The target is a saposin B-type domain-containing protein from Strongyloidea, possibly a single domain of it: MQTLLTTISSILLALSSAQKDGMMCSFCMTIVANTQDAYGPAIENTTDLELLRYFQKECPRYAVKSTMLAGECEYLVSEHPLVFFRDLRTGKSPLDTCMDCGSC

The starting design is an 84-residue minibinder: SRVRIYLKYFLRELEQGGGVDAAELKRELRYILREFIREGLDRNPEYRRIFRKLRRFLDRIEERGRIDEDDKDEIIDDLREFLA

Predicted starting complex, target first:
Amino acid sequence: MQTLLTTISSILLALSSAQKDGMMCSFCMTIVANTQDAYGPAIENTTDLELLRYFQKECPRYAVKSTMLAGECEYLVSEHPLVFFRDLRTGKSPLDTCMDCGSC
Amino acid sequence: SRVRIYLKYFLRELEQGGGVDAAELKRELRYILREFIREGLDRNPEYRRIFRKLRRFLDRIEERGRIDEDDKDEIIDDLREFLA
């Protein structure tokens, strides 16, 4: 079970991570996980406008922790909004969401 | 683009002044430069100059083991020009 999922994730990460580290992958997964925590099951019923407004408020707040974390947040919302919001609403894992957005 | 967004936030970090950890700044620079290369922007005429200046800034931090304030001011000016 865990071995198969770990193997698939490792292969996909290796293929997409010619970047040599996973900093933005980790930041993306943090953003997804925090959003899932903030909304819980209610995220399923959000609109794109509601999520956009949420991230317009939340992305700047990430800069308190890390400027690049805030940058990744803005990237996801500005460059991949349709994929990002769809995957949030459908409850995809942080890793699967961030692979779909190209950060992992 | 991802690179322009990252450079905007990198510039904001440099402009905030003091307290910037050299080790963290180096990690961010390395990630940004790898992203340039991944997207082929190191060979793009529009981006090549700022790529080379960012790489030299990283090289100087690595050589000196600290962030020189004149180097920082120079890269701030270069980033402002590029992002304008």

The site is mostly helical. The target's Met23, Met24 and Met68 offer nonpolar surface, its Thr67, Ala70 and Gly71 form a stretch of small residues, and its Tyr75 lies among the acidic Glu72, Glu74 and Glu79. The binder meets them with helices 1 and 2, and every mutation is in the binder. All structures and outcomes here are predictions about the interface, and no experiment supports them.

## Trial 1

Problem: What happens when R2S and Y9Q in helix 1 are combined with Y31L in helix 2?

Solution: The predicted effect is negative, and the variant cannot be placed reliably. In the starting binder, Arg2 hydrogen-bonds to target Tyr75 and Gly102, Tyr9 covers target Thr67, Ala70, Gly71 and Glu74, and Tyr31 rests on target Met23 and Met24. Smaller side chains probably surrender some of this, though no single mutation can be blamed.

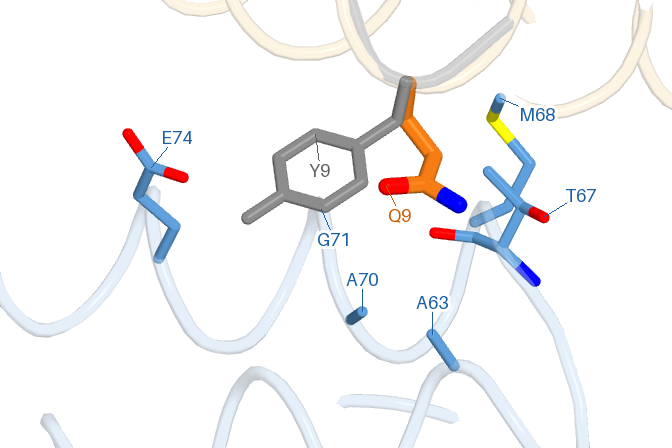
Y9Q laid onto the earlier pose, with the old side chain gray, the new one orange and target residues, including Thr67, Ala70 and Glu74, blue. The close-ups each come from a single predicted structure, whose polar contacts are dashed; the description keeps to bonds found in a majority of the models.

## Trial 2

Problem: How does the design respond to S1R at its N-terminus and I5Q in helix 1?

Solution: The pair has a negative predicted effect and leaves the binding mode uncertain. Binder Ser1 only grazes target Glu79, whereas Ile5 lies against target Gly71, Glu74 and Tyr75. Trading that nonpolar packing for a polar amide is the likelier cause.

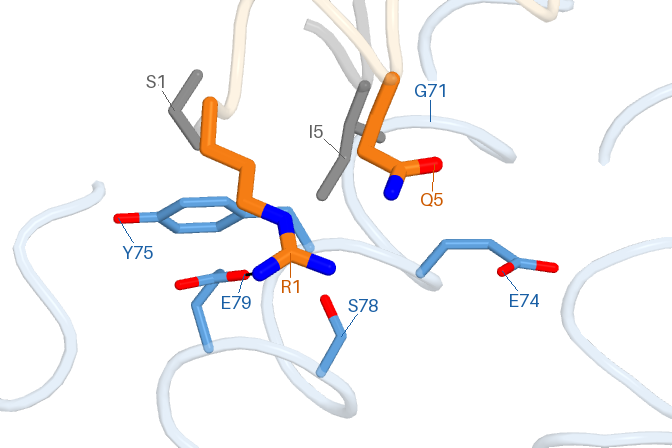
I5Q and S1R, with target Gly71, Glu74, Tyr75 and Glu79.

## Trial 3

Problem: What comes of Y31M and I32L, neighbours in helix 2?

Solution: The predicted effect is positive, and this becomes the running best. Binder Met31 keeps the tyrosine's contacts with target Met23 and Met24, while Leu32 gives up the isoleucine's contact with target Met68. A flexible methionine may settle more easily against other methionines, but the contacts do not explain the gain.

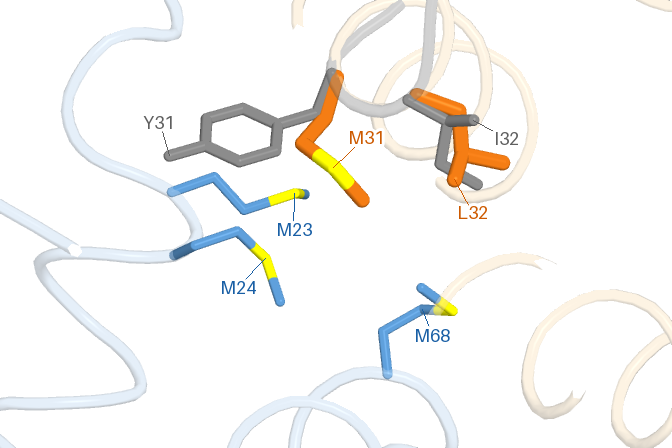
Y31M and I32L near target Met23, Met24 and Met68, with the old binder laid onto the new pose.

## Trial 4

Problem: E13L and E28R replace a glutamate in each interface helix. What follows?

Solution: A strongly negative effect is predicted, with no dependable model of the complex. In the running best, Glu13 touches target Thr67, and Glu28 touches target Met23 and Met68. A long, positive side chain may fit poorly beside those methionines, although the leucine could also contribute.

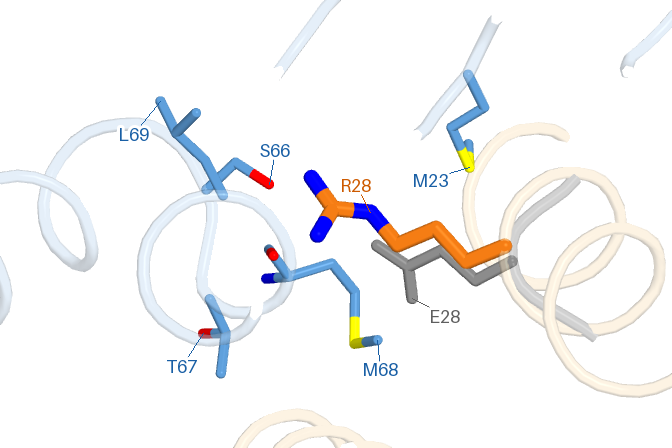
E28R laid onto the earlier pose, near target Met23, Thr67 and Met68.

## Trial 5

Problem: What does Y9G do by itself in helix 1?

Solution: Its predicted effect is strongly negative, and the binder finds no convincing placement. Glycine removes the ring lying over target Thr67, Ala70 and Gly71, along with its hydrogen bond to target Glu74. The cost may come from losing that packing with nothing to compensate, or from glycine's tendency to loosen a helix.

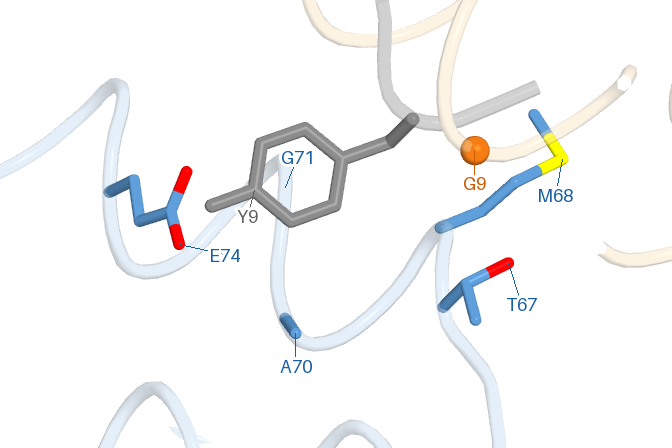
Y9G, with target Thr67, Ala70, Gly71 and Glu74.

## Trial 6

Problem: How do Y9F and E13G, a turn apart in helix 1, compare with the running best?

Solution: The predicted effect is neutral, so neither is kept. Binder Phe9 covers the same surface as tyrosine, losing the hydrogen bond to target Glu74 but making a backbone one with target Thr67. Binder Gly13 hardly reaches that threonine, and binder Lys8 loses its salt bridge to target Glu74. The tyrosine hydroxyl appears dispensable.

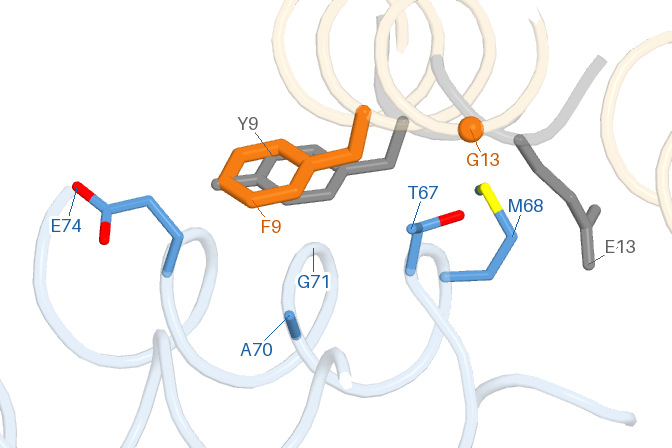
Y9F and E13G, with target Thr67, Ala70 and Glu74.

## Trial 7

Problem: What results from E13F in helix 1, with R27K and R34A in helix 2?

Solution: Together they have a negative predicted effect. Binder Phe13 still meets target Thr67, Lys27 has no lasting partner, and Ala34 rests on target Ser16. Elsewhere, despite some new polar contacts, binder Glu28 leaves target Met68 and binder Met31 leaves target Met24. Poorer coverage of the methionines may account for the result.

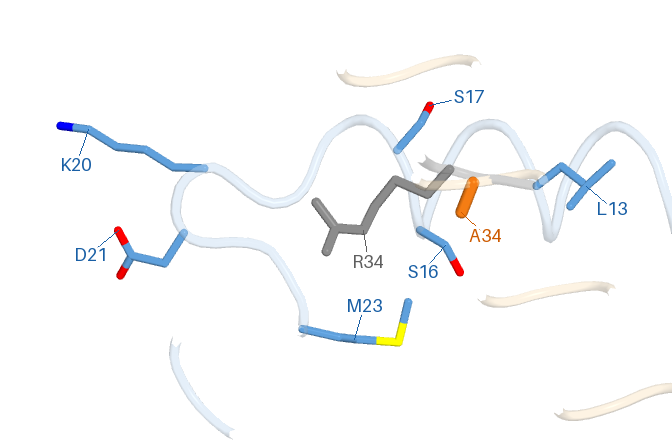
R34A, with target Ser16, Ser17 and Lys20.

## Trial 8

Problem: R30K and M31L are conservative changes in helix 2. Do they matter?

Solution: They do, and the predicted effect is negative. Binder Lys30 loses a glancing contact with target Ser16. Binder Leu31 keeps target Met23 but exchanges Met24 for Met68, and the whole binder shifts, breaking its Arg2 hydrogen bond to target Gly102. Branched leucine may suit this spot less well than methionine, though it is not tested alone.

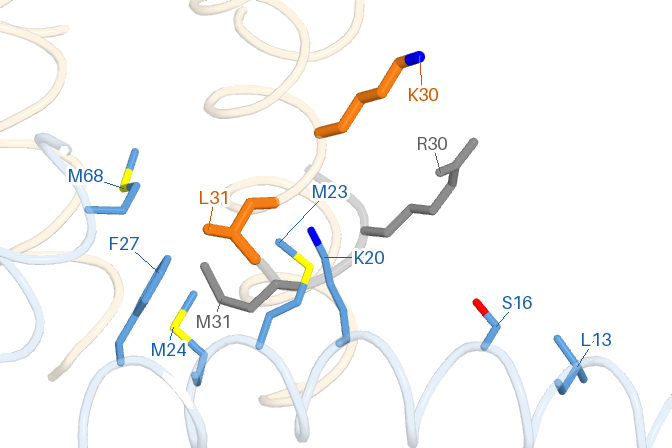
M31L and R30K, with target Ser16, Met23, Met24 and Met68.

## Trial 9

Problem: Where do S1T at the N-terminus, Y9R in helix 1 and R34Q in helix 2 lead?

Solution: The predicted effect is strongly negative, and no trustworthy arrangement emerges. Binder Ser1 and Arg34 only skim the target, so suspicion falls on position 9. Even with target Glu74 nearby, a charged arginine is probably hard to accommodate over target Ala70 and Gly71.

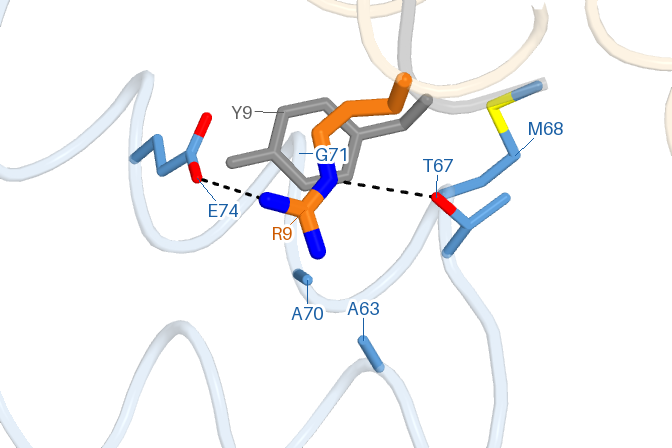
Y9R, with target Thr67, Ala70, Gly71 and Glu74.

## Trial 10

Problem: I5R and Y6K add positive charge to helix 1. What is the result?

Solution: The effect is predicted to be strongly negative, leaving the binder's position unresolved. In the running best, Ile5 sits against target Gly71, Glu74, Tyr75 and Glu79, while Tyr6 covers target Met24, Met68 and Gly71 and hydrogen-bonds to Glu72. Charge that complements the target's glutamates apparently cannot replace this close packing.

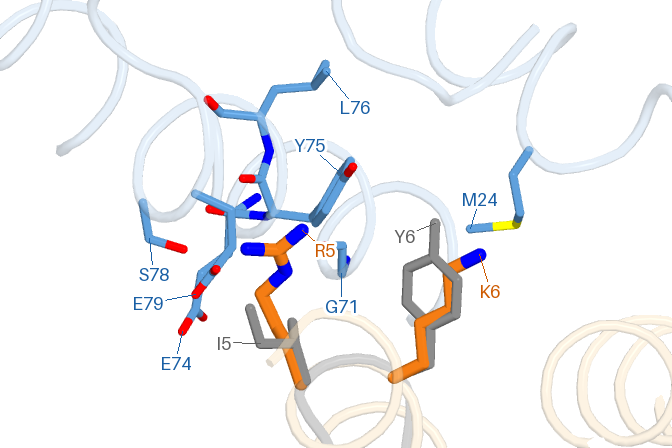
Y6K and I5R laid onto the earlier pose, near target Met24, Gly71, Glu74 and Tyr75.

## Trial 11

Problem: What happens with Y9A in helix 1 and E24F in helix 2?

Solution: The predicted effect is positive, and both enter the running best. Binder Ala9 only brushes the surface that tyrosine covered, but Phe24 lies on target Ser66 and Thr67, where the glutamate had no stable contact. The binder shifts, bringing its Phe10 onto target Thr67 and its Arg2 into a salt bridge with target Glu72, while some contacts with target Met24, Met68 and Glu74 lapse. Alanine supports a helix much better than glycine, and the new ring may repay the lost packing. The trial cannot separate these explanations.

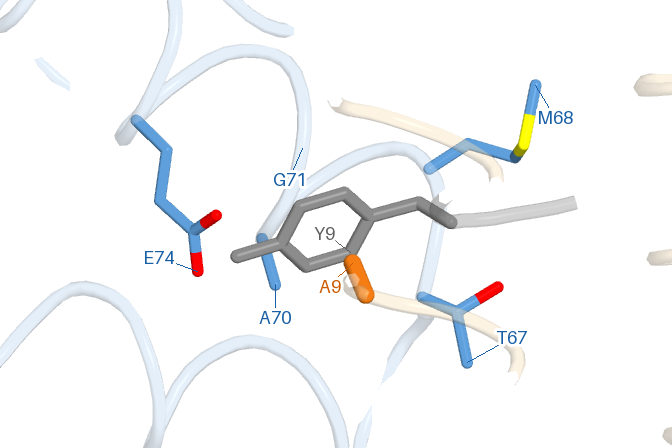
Y9A, with target Thr67, Ala70 and Gly71.

## Trial 12

Problem: How does I5Y alone, in helix 1, change the design?

Solution: It has a positive predicted effect and is carried forward. Binder Tyr5 retains the isoleucine's contacts with target Gly71, Glu74 and Tyr75, extends to Ser78 and Glu79, and hydrogen-bonds to the latter. A broad ring with a polar tip seems well matched to this partly aromatic, partly acidic patch.

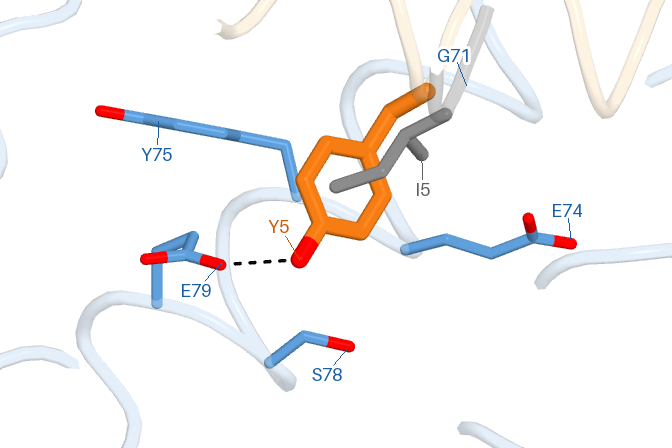
I5Y, with target Glu74, Tyr75, Ser78 and Glu79.

## Trial 13

Problem: What does Y5N do at the same position?

Solution: Here the predicted effect is strongly negative. Binder Asn5 holds only target Tyr75, and binder Phe10 slips off target Thr67. Asparagine can form hydrogen bonds, but it is probably too short to span the patch and reach target Glu79.

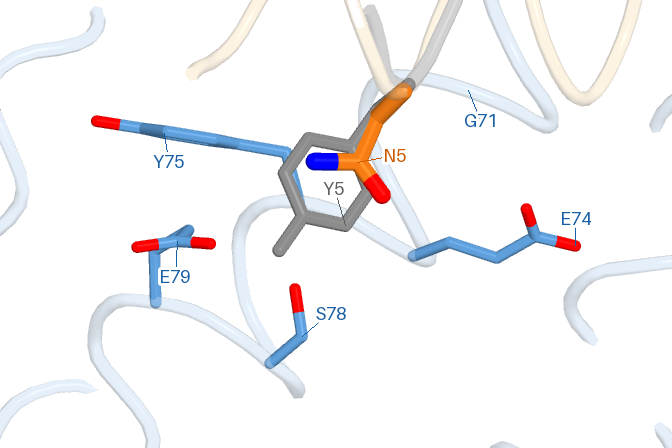
Y5N, with target Glu74, Tyr75 and Glu79.

## Trial 14

Problem: What follows from R12K and E13F in helix 1, together with E35Y in helix 2?

Solution: A positive predicted effect makes this the running best. Binder Tyr35 lies against target Met24 and Met68, where the glutamate only grazed Met23 and Met24. Binder Phe13 stays on target Thr67, Lys12 drops the arginine's salt bridge to target Glu74, and binder Phe24 moves onto target Val64 and Lys65. Covering the methionines with a ring is a plausible source of the gain, particularly as E13F also appears in the unfavorable trial 7, but no mutation is isolated.

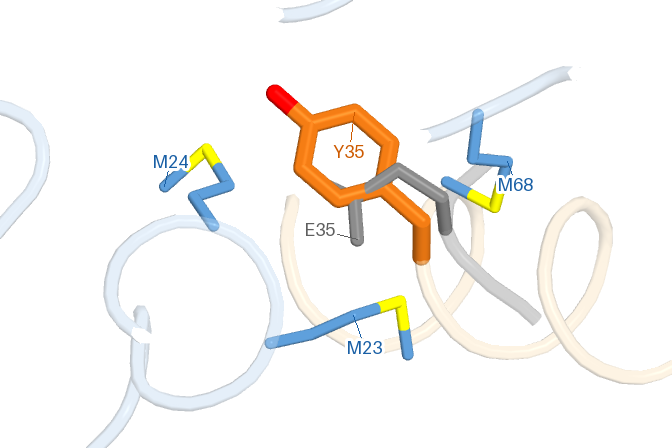
E35Y, with target Met23, Met24 and Met68.

## Trial 15

Problem: Y6V takes a ring from helix 1, while R34F and R38Y add rings to helix 2. What is the balance?

Solution: On balance, the predicted effect is negative. Binder Val6 keeps target Met68 but loses Gly71 and the hydrogen bond to Glu72. Binder Phe34 gains packing against target Met23, and Tyr38 remains at the fringe. These peripheral rings seem not to offset the loss of a central one.

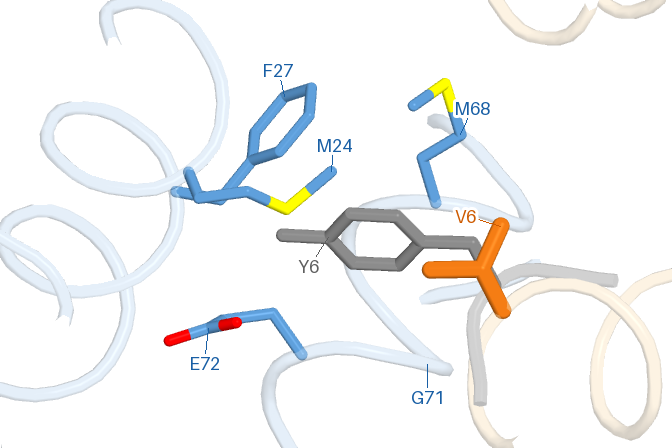
Y6V, with target Met68, Gly71 and Glu72.

## Trial 16

Problem: What does R27K in helix 2 do on its own?

Solution: The predicted effect is neutral, and the running best keeps its arginine. Binder Arg27 hydrogen-bonds to the backbone of target Lys65, whereas lysine finds no regular partner. That bond probably contributes little.

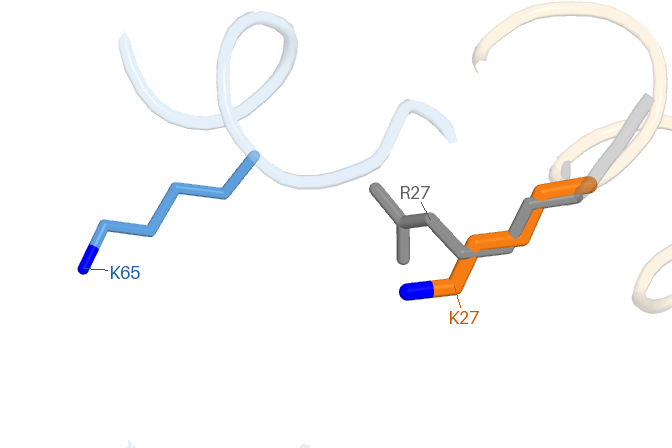
R27K, with target Lys65.

## Trial 17

Problem: How does the design fare with Y5G in helix 1 and R66Y in a loop?

Solution: The predicted effect is strongly negative. Binder position 66 makes no sustained contact with either side chain. Binder Gly5 forfeits the packing on target Glu74, Tyr75, Ser78 and Glu79, and binder Tyr35 leaves target Met24. As with Y5N, the missing ring is the likely cause.

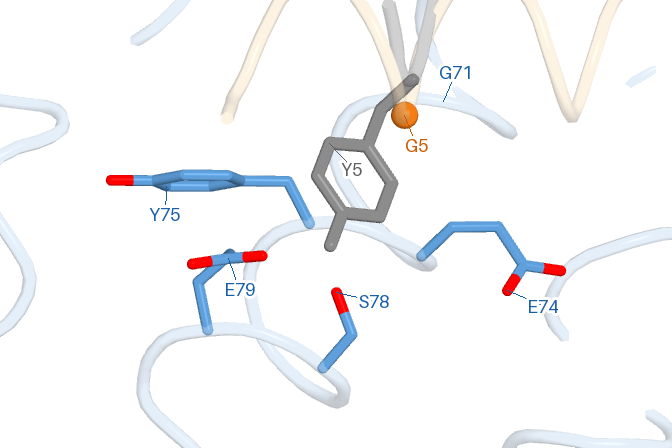
Y5G, with target Gly71, Glu74, Tyr75 and Glu79.

## The final design

The overall best comes from trial 14. It carries I5Y, Y9A, R12K, E13F, E24F, Y31M, I32L and E35Y, whose combined predicted effect is strongly positive relative to the start, and its interface is modelled with confidence.

Its sequence is: SRVRYYLKAFLKFLEQGGGVDAAFLKRELRMLLRYFIREGLDRNPEYRRIFRKLRRFLDRIEERGRIDEDDKDEIIDDLREFLA

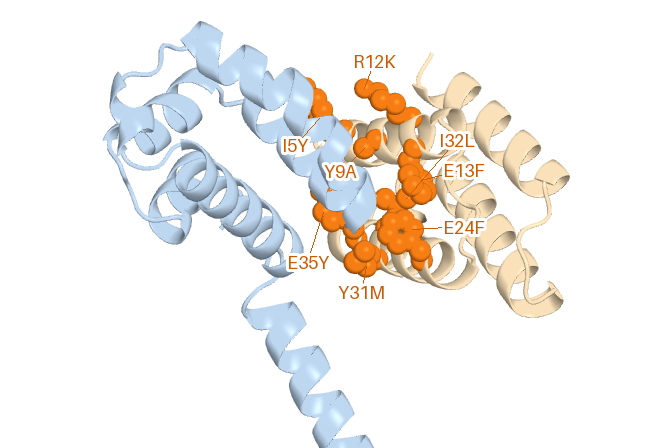
The final complex, with the target pale blue, the binder pale orange and the side chains that differ from the start as orange spheres.

On helix 1, the predictions favor tyrosines at binder positions 5 and 6. Tyr5, the best-supported choice, spans the target's Glu74, Tyr75, Ser78 and Glu79, while Tyr6 covers target Met68 and Gly71 and hydrogen-bonds to Glu72. Binder Arg2 adds a salt bridge to that same glutamate, and binder Phe10 and Phe13 rest on target Thr67. Position 9 accepts tyrosine or phenylalanine, or alanine when accompanied by binder Phe24.

On helix 2, they favor nonpolar and aromatic side chains, although these arrive in combinations: Phe24 against target Val64 and Lys65, and Met31, Leu32 and Tyr35 over the target's methionines.

The predictions argue against glycine at positions 5 and 9, short or flexible polar side chains at position 5, and positive charge in place of packing at positions 5, 6 and 9. Close packing across the middle of the site appears to matter more than any one salt bridge or hydrogen bond at its edge.